Designing a minibinder against YaaA

The target was the bacterial peroxide stress protein YaaA.

Target sequence: MKIVIQCAGTKKQQQPNAGFYTADHQLVKFVADPKKAPKSEHIFYAHPDDISDNQQTWRERLLEYNKSAEKNLFHLFPAYQLYDHKVYQALVKRFGIEKVFILSAGWGLIAADFLIPDYDITFSNAKNVESYAQRKKKDRYDDLCQIVNDGEDIIFVGGKDYQPLFKKLTADLSGLKKIFYNATQTPVAERGYCFERFITTQKTNWQYTCAQALIDGKI

Starting binder sequence: MSSREERERKRKIKEVFEEMRPVVEIAAAIIRAIGEAGGSQKAKDAVIDAFIEIIQAVAEKYGLSPEDKEKVKQVLLSQLFALVFAKPGR

The two are predicted to dock like this:
């Protein structure tokens, strides 16, 4: 059984200078819309699929980095350690690192141990979210899907805003996909997907409570 | 920090980057050549380790602070990897 959990908006503090640099010695920060980001002498705001200074996209550079990153010279976090919530590490401890995946609004569906830089990209429209961080449906992303198609069943724990990306990236996977949801409205049936309501009074962040219930064997 | 101290700090950093420029290009060329010859990741890592040692020696020569040494190292490693994996011009 493979478990996919959505990313969090709050991320752990990075090591100083962690990440990629431009040819002009600026630290790269990943956002949905660099044109709306503040001007900075020291920070270069980029979309993951922008062409970098070596003619690769930043996403391509990240993939190459992960192929040879035994020493992790850029001090990137594995995805499950980037987010500031205990549940990510608890899932890995309970189910094994090879069974846990993160649905990232910036990077796609990635392995728990995939090394990623800090980023500020979300599907959320909350008032405290900067406009440069908001991923729009129409924006093109070369989202990764790092789940091997081996017929193993897949569980998704994440909010409504992340479900469309999960479905898009898992549509061709042969395992049964179970989607947990918290709304009282029953989702429309879809081939290859089953829906299970996680009953809770929480309106936000219920995915962490749901993930903990999975860890505890309650569901 | 005074204006004079900040100008001297920036000068030291600039001197390190200038001295390291040909070293980055040579290290990248060696790593690419190893890859084209079917060489191991262990061989490539040895070049990267030597490159890091050279960064540390040059940064020490110019008297960079520990914080500036770390930043310069990260910038130079990013430049090295950019050169190693660069695609042909667009």
């Amino acid at each position: 059984m493979k478990i996919v959990i959505q990313c969090a908006g709050t991320k752990k503090q990075q090591q100083p200078n962690a990440g990629f640099y431009t040819a002009d010695h600026q630290l790269v920060k990943f956002v949905a819309d660099p044109k709306k980001a503040p001007k900075s002498e020291h920070i270069f705001y980029a979309h993951p699929d922008d062409i970098s200074d070596n003619q690769q996209t930043w996403r391509e550079r990240l993939l190459e980095y992960n192929k040879s990153a035994e020493k992790n010279l850029f001090h990137l976090f594995p995805a499950y350690q980037l987010y500031d919530h205990k549940v990510y590490q608890a899932l890995v401890k309970r189910f094994g690192i090879e069974k846990v995946f993160i649905l990232s609004a910036g990077w796609g569906l990635i392995a728990a141990d995939f090394l990623i830089p800090d980023y500020d990209i979300t599907f959320s429209n909350a008032k405290n979210v900067e406009s440069y961080a908001q991923r729009k449906k129409k924006d093109r992303y070369d989202d990764l899907c790092q789940i091997v198609n081996d017929g193993e069943d897949i569980i998704f724990v994440g909010g409504k805003d992340y479900q469309p990306l999960f479905k898009k990236l898992t549509a061709d996977l042969s395992g049964l996909k179970k989607i947990f949801y918290n709304a009282t409205q029953t989702p429309v049936a879809e081939r290859g997907y089953c829906f299970e309501r996680f009953i809770t009074t929480q309106k936000t962040n219920w995915q962490y409570t749901c993930a903990q219930a999975l860890i505890d064997g309650k569901i | 920090m005074s204006s004079r101290e900040e100008r001297e700090r920036k000068r030291k950093i600039k001197e390190v980057f200038e001295e390291m420029r040909p070293v980055v290009e040579i290290a990248a060329a060696i790593i690419r050549a190893i890859g084209e010859a079917g060489g191991s990741q262990k061989a490539k890592d040895a070049v990267i380790d030597a490159f890091i040692e050279i960064i540390q020696a040059v940064a020490e020569k110019y008297g960079l602070s520990p914080e500036d040494k770390e930043k310069v190292k990260q910038v130079l490693l990013s430049q090295l990897f950019a050169l190693v994996f660069a695609k042909p011009g667009r």

All structures and binding outcomes described here are computational predictions, and none has been measured in an experiment.

The first candidate changed the binder from F to M at position 81 and P to L at position 88. F81, in the third helix, lay against target Y65 and F74, while P88, in the tail after that helix, grazed target Q55. Predicted binding was weaker, so the starting design remained the parent, the best design so far. M81 kept target F74 but lost Y65, and L88 made no lasting contact. A flat ring may fit that aromatic patch better than a flexible methionine.

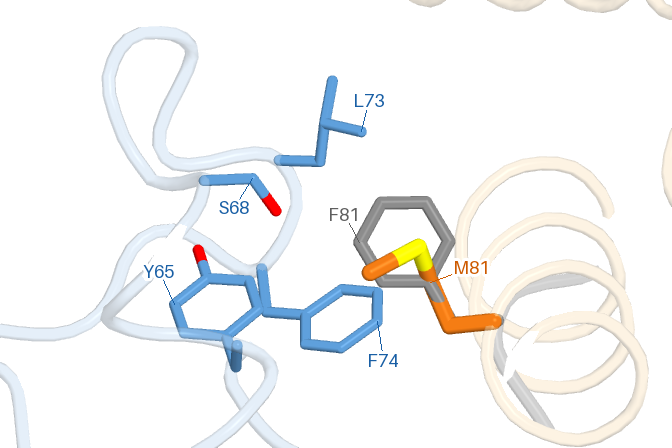
F to M at position 81 beside target Y65 and F74, with the old side chain gray, the new one orange and target residues blue. Only one of the repeated predictions is pictured each time, with dashes for its possible hydrogen bonds; a bond that most other predictions lack is treated as absent in the text.

Next came F to T at position 85 and K to T at position 87. F85, in the third helix, rested on target E64. K87, in the tail, made a backbone hydrogen bond with target N54, lay along Q55 and Q56, and formed a salt bridge with E60. This candidate was a poorer predicted binder. T85 hydrogen-bonded to target N54 and Q56, but T87 only brushed the surface, and the new bonds perhaps could not make up for the lysine's contacts.

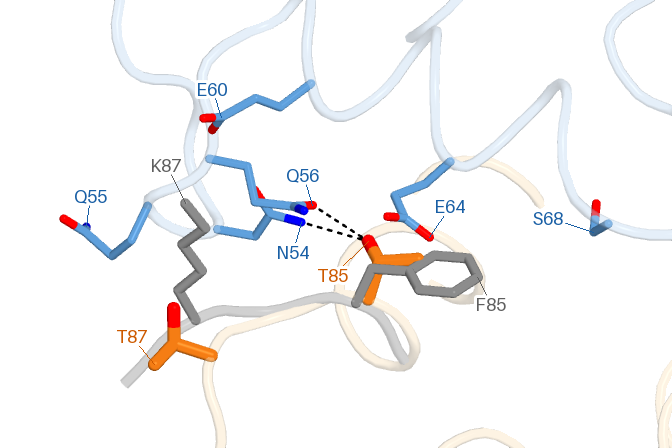
F to T at position 85 and K to T at position 87, near target N54, Q56, E60 and E64.

The third candidate carried P to E at position 22, Y to K at position 62 and V to A at position 75, one in each helix. Only V75 had steadily touched the target, at Y21 and H25. By the model, this candidate was more likely to bind, and it became the parent. A75 kept only target Y21, binder Q79 lost its hydrogen bond to target H25, and E22 and K62 stayed out of the interface. The contacts did not explain the gain.

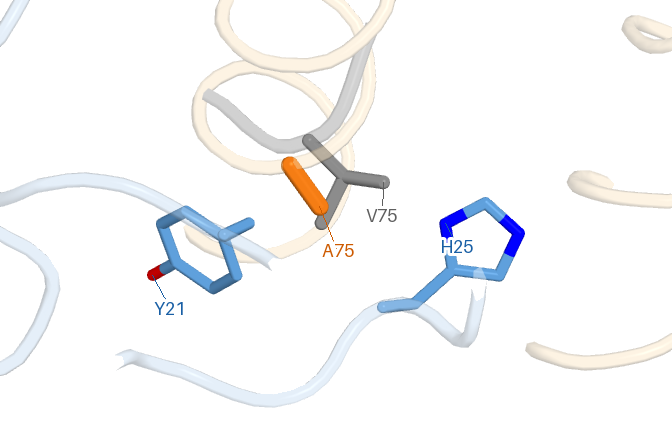
V to A at position 75, beside target Y21 and H25.

That parent received Q to R at position 41 in the second helix, with E to V at position 67 and E to S at position 70 in the third. The old residues had skimmed target E70, N17 and H75, respectively. Predicted binding was much weaker, and the binder could not be placed reliably. Such light contacts offered little explanation, though the shift toward positive charge may have mattered.

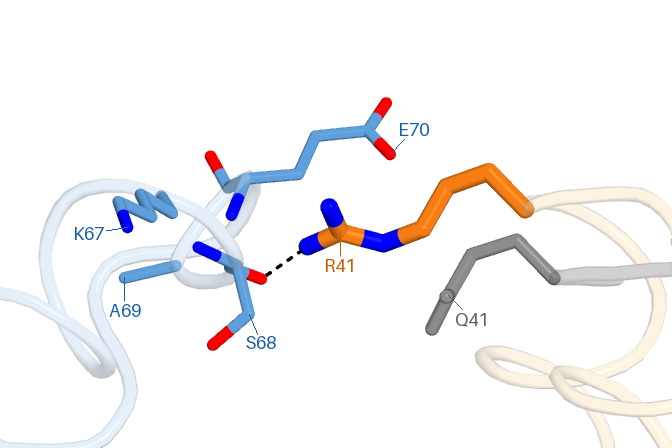
Q to R at position 41, near target K67, S68, A69 and E70.

Another candidate paired A to F at position 75, next to target Y21, with K to Q at position 87, the partner of target E60. It was a far poorer predicted binder, with no dependable bound arrangement. Phenylalanine may have been too bulky, and neutral glutamine cannot form a salt bridge.

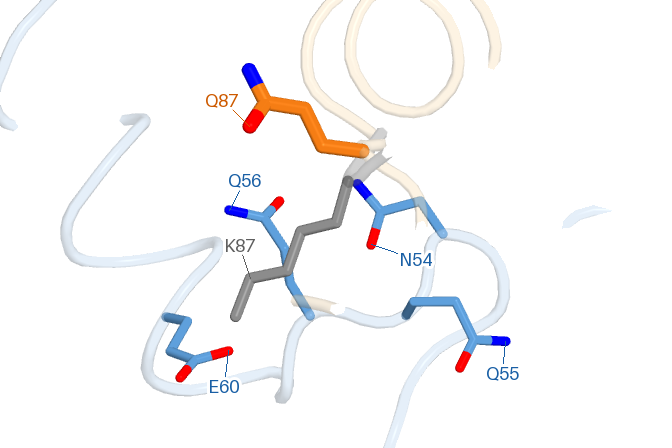
K to Q at position 87, overlaid on the parent's pose near target N54, Q55, Q56 and E60.

K to Q at position 87 was then combined with F to I at position 17, where the first helix leaned on target H25. The model rated this candidate much less likely to bind and left its position uncertain. The shared glutamine cast suspicion on the loss of K87, although neither candidate tested it alone.

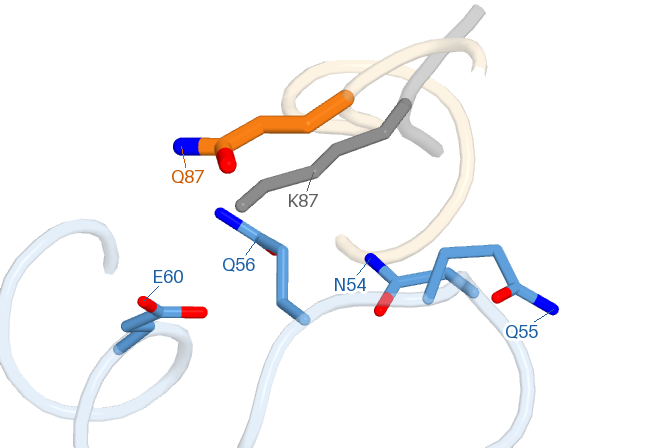
K to Q at position 87, with target N54, Q55, Q56 and E60.

The seventh candidate had L to V at position 77 and A to S at position 86. L77, in the third helix, sat against target L73, and A86, in the tail, just reached target N54. Predicted binding was weaker. V77 touched target L73 and F74, S86 had no stable partner, and binder R90 gained a salt bridge to target E60. However, binder Q74 lost its hydrogen bond to the backbone of target L73, so the shorter valine may have changed how the helix sat.

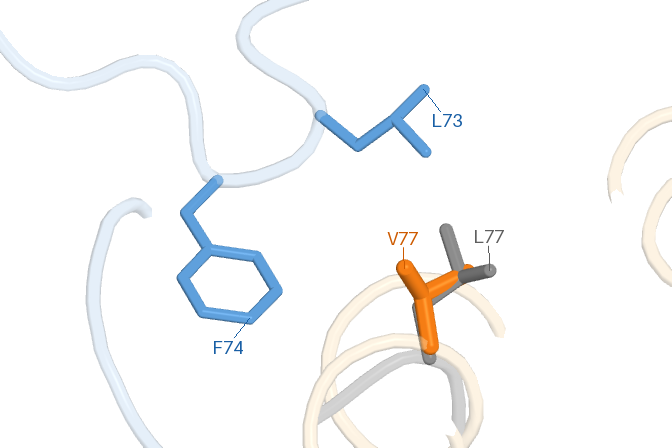
L to V at position 77, beside target L73 and F74.

L to P at position 77 followed, together with S to G at position 78. Beside the leucine's contact with target L73, binder S78 had nestled against target Y21 and hydrogen-bonded to its backbone. The result was a much poorer predicted binder, and no trustworthy complex emerged. Proline and glycine both tend to destabilize helices, so they probably disturbed this part of the binding surface.

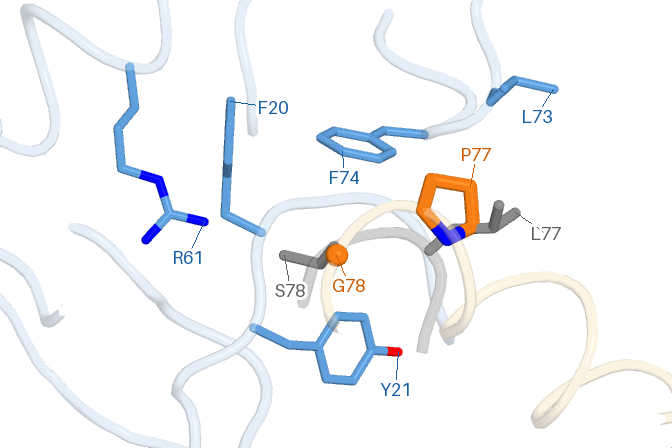
L to P at position 77 and S to G at position 78, overlaid on the parent's pose near target Y21, R61 and L73.

The ninth candidate combined A to Q at position 82 with K to Y at position 87. A82, in the third helix, had touched target N54 and bonded to it through its backbone, and K87 had engaged target N54, Q55, Q56 and E60. Predicted binding fell sharply, leaving no reliable geometry. Crowding at position 82, the lost charge at 87, or both could have been responsible.

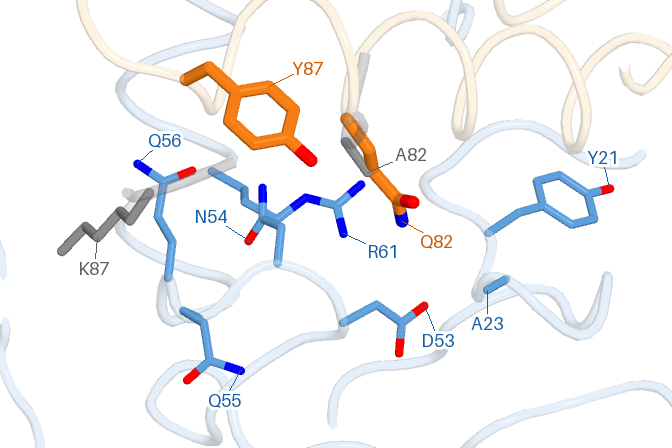
A to Q at position 82 and K to Y at position 87, near target Y21, N54, Q56 and R61.

Then came D to L at position 49, A to V at position 75 and R to E at position 90. D49, in the second helix, had formed a salt bridge with target K71, A75 had touched target Y21, and the terminal R90 had grazed target Q55. This candidate was less likely to bind, by the model. V75 and Q79 regained their contacts with target H25, and E90 still grazed target Q55, but L49 had no partner. Losing the salt bridge may have outweighed the recovered contacts.

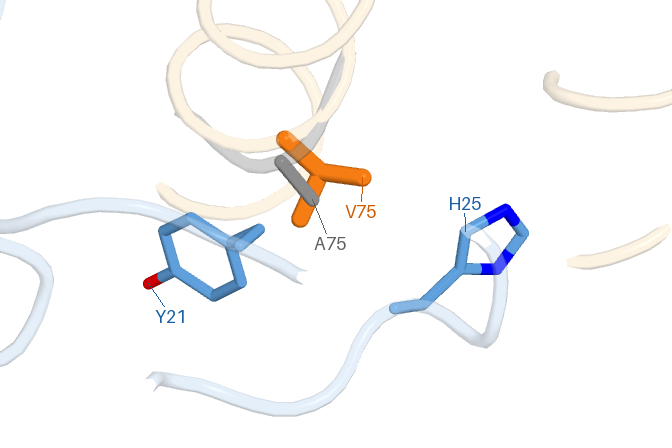
A to V at position 75, beside target Y21 and H25.

The next replacements were K to L at position 87 and R to Y at position 90, where the tail had paired with target E60 and brushed Q55. Predicted binding was far weaker. Neither new residue kept a steady contact, suggesting that uncharged, largely hydrophobic side chains suited this polar patch poorly.

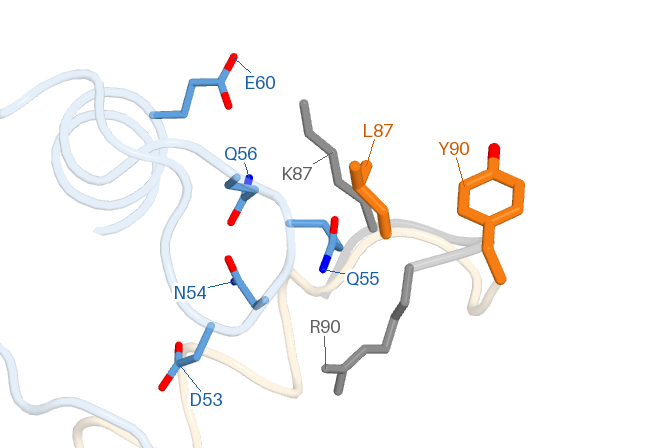
K to L at position 87 and R to Y at position 90, near target N54, Q55, Q56 and E60.

K to L at position 87 also appeared with E to H at position 70 and A to I at position 86. Unlike the well-connected lysine, binder E70 and A86 had only skimmed target H75 and N54, respectively. This was a much poorer predicted binder, whose placement stayed unresolved. The missing lysine was again a plausible cause, though the other replacements could have contributed.

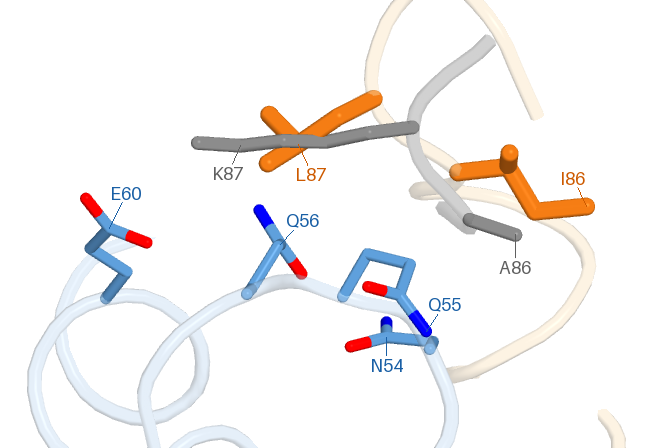
A to I at position 86 and K to L at position 87, near target N54, Q55, Q56 and E60.

The thirteenth candidate carried S to M at position 78, which sat against target Y21, and R to H at position 90, which lightly touched target Q55. The model judged it far less likely to bind and found no convincing way to seat it. Methionine may have been too large for the serine's space and, like the earlier glycine, lacked a hydrogen-bonding hydroxyl.

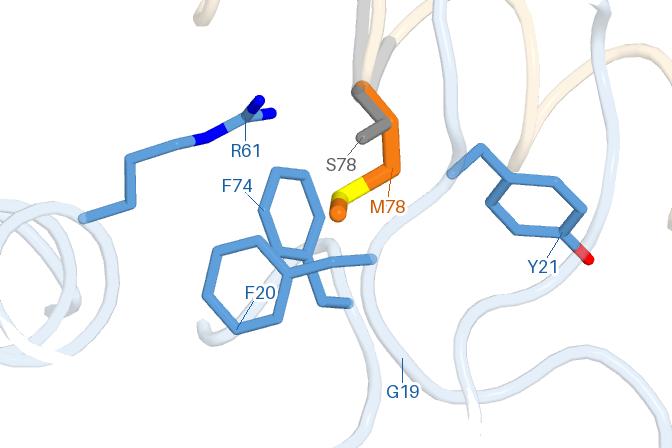
S to M at position 78, overlaid on the parent's pose near target F20, Y21, R61 and F74.

Next were K to Y at position 71 and Q to M at position 74, both in the third helix. Binder K71 had rested on target N17. Q74 had touched target Y21 and hydrogen-bonded to target H75 and the backbone of L73. Predicted binding was much stronger, and this candidate became the parent. Y71 lay against target Y21 and hydrogen-bonded to the backbone of H25, while M74 settled among target N17, Y21, F74 and H75. Binder A75 now reached target H25 too. This ring-rich surface apparently favored broader nonpolar packing, though the credit could not be divided between the two replacements.

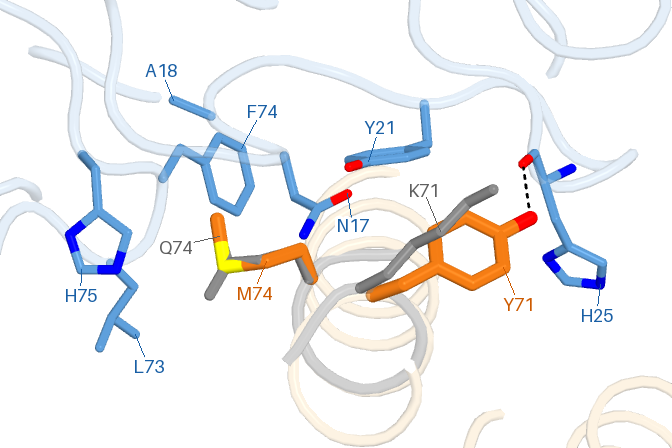
K to Y at position 71 and Q to M at position 74, among target N17, Y21, H25, F74 and H75.

The new parent was given F to R at position 85 and R to K at position 90, where the old side chains rested on target E64 and Q55, respectively. The candidate was a poorer predicted binder. R85 still touched target E64 and added a hydrogen bond to S68 but formed no salt bridge, while K90 lost hold of the target. As with the earlier threonine, new hydrogen bonding may not have repaid the loss of the ring.

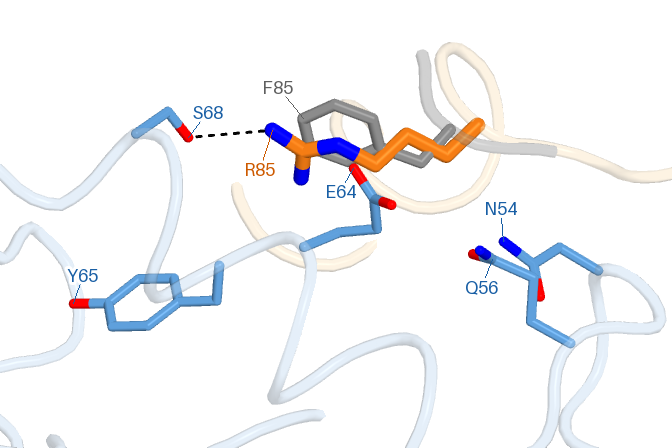
F to R at position 85, near target E64, Y65 and S68.

The sixteenth candidate had I to L at position 52, F to Y at position 81 and A to W at position 82. I52, in the second helix, had grazed target L73, F81 had covered target Y65, L73 and F74, and A82 had held target N54. Predicted binding was much weaker. L52 made no steady contact, Y81 gave up target L73 and bonded to S68, and W82 left target N54 for F20, R61 and F74. Binder S78 lost a hydrogen bond to target R61, K87 left target Q56, and the salt bridge to target K71 passed from binder D49 to D45. The large tryptophan may have pushed the binder into a less favorable position.

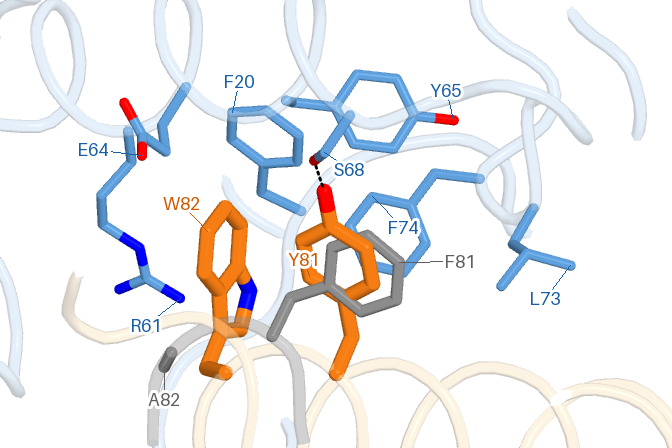
F to Y at position 81 and A to W at position 82, among target F20, R61, Y65, S68 and F74.

The best design overall was the fourteenth candidate, a far better predicted binder than the start. It carried E22, K62 and A75 from the third candidate, plus Y71 and M74.

Final binder sequence: MSSREERERKRKIKEVFEEMREVVEIAAAIIRAIGEAGGSQKAKDAVIDAFIEIIQAVAEKKGLSPEDKEYVKMALLSQLFALVFAKPGR

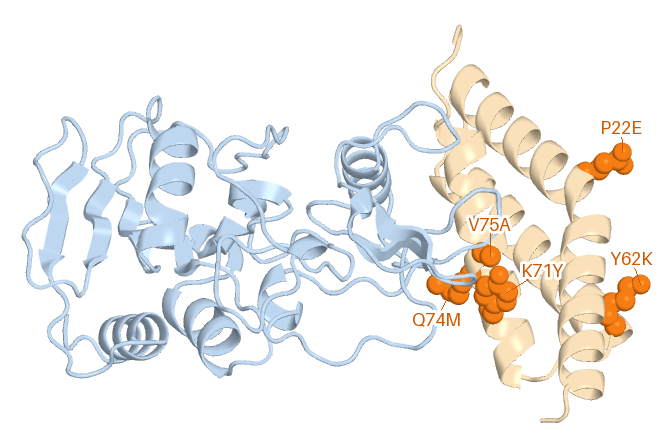
The whole final complex, with the target pale blue, the binder pale orange and side chains that differ from the start as orange spheres.

For this target, the predictions favored an interface carried by the binder's third helix and tail. Aromatic or hydrophobic side chains suited positions 71, 74, 77 and 81, where tyrosine, methionine, leucine and phenylalanine together covered target Y21, Y65, L73 and F74, and F85 extended the packing to target E64. Small residues fitted between them: A75, S78 with hydrogen bonds to target Y21 and R61, and A82 against target N54. Around this core, binder F17 rested on target H25, and binder K10, D49 and K87 paired with target E41, K71 and E60, respectively.

The predictions disfavored candidates with bulk at binder positions 75, 78 or 82, helix breakers at 77 and 78, or polar replacements for F85. Every candidate lacking K87 was also a poorer predicted binder. Because replacements always came in groups, these preferences remain inferences, but they pointed toward an intact helix with broad nonpolar packing, small residues where space seemed tight, and a positive charge facing target E60.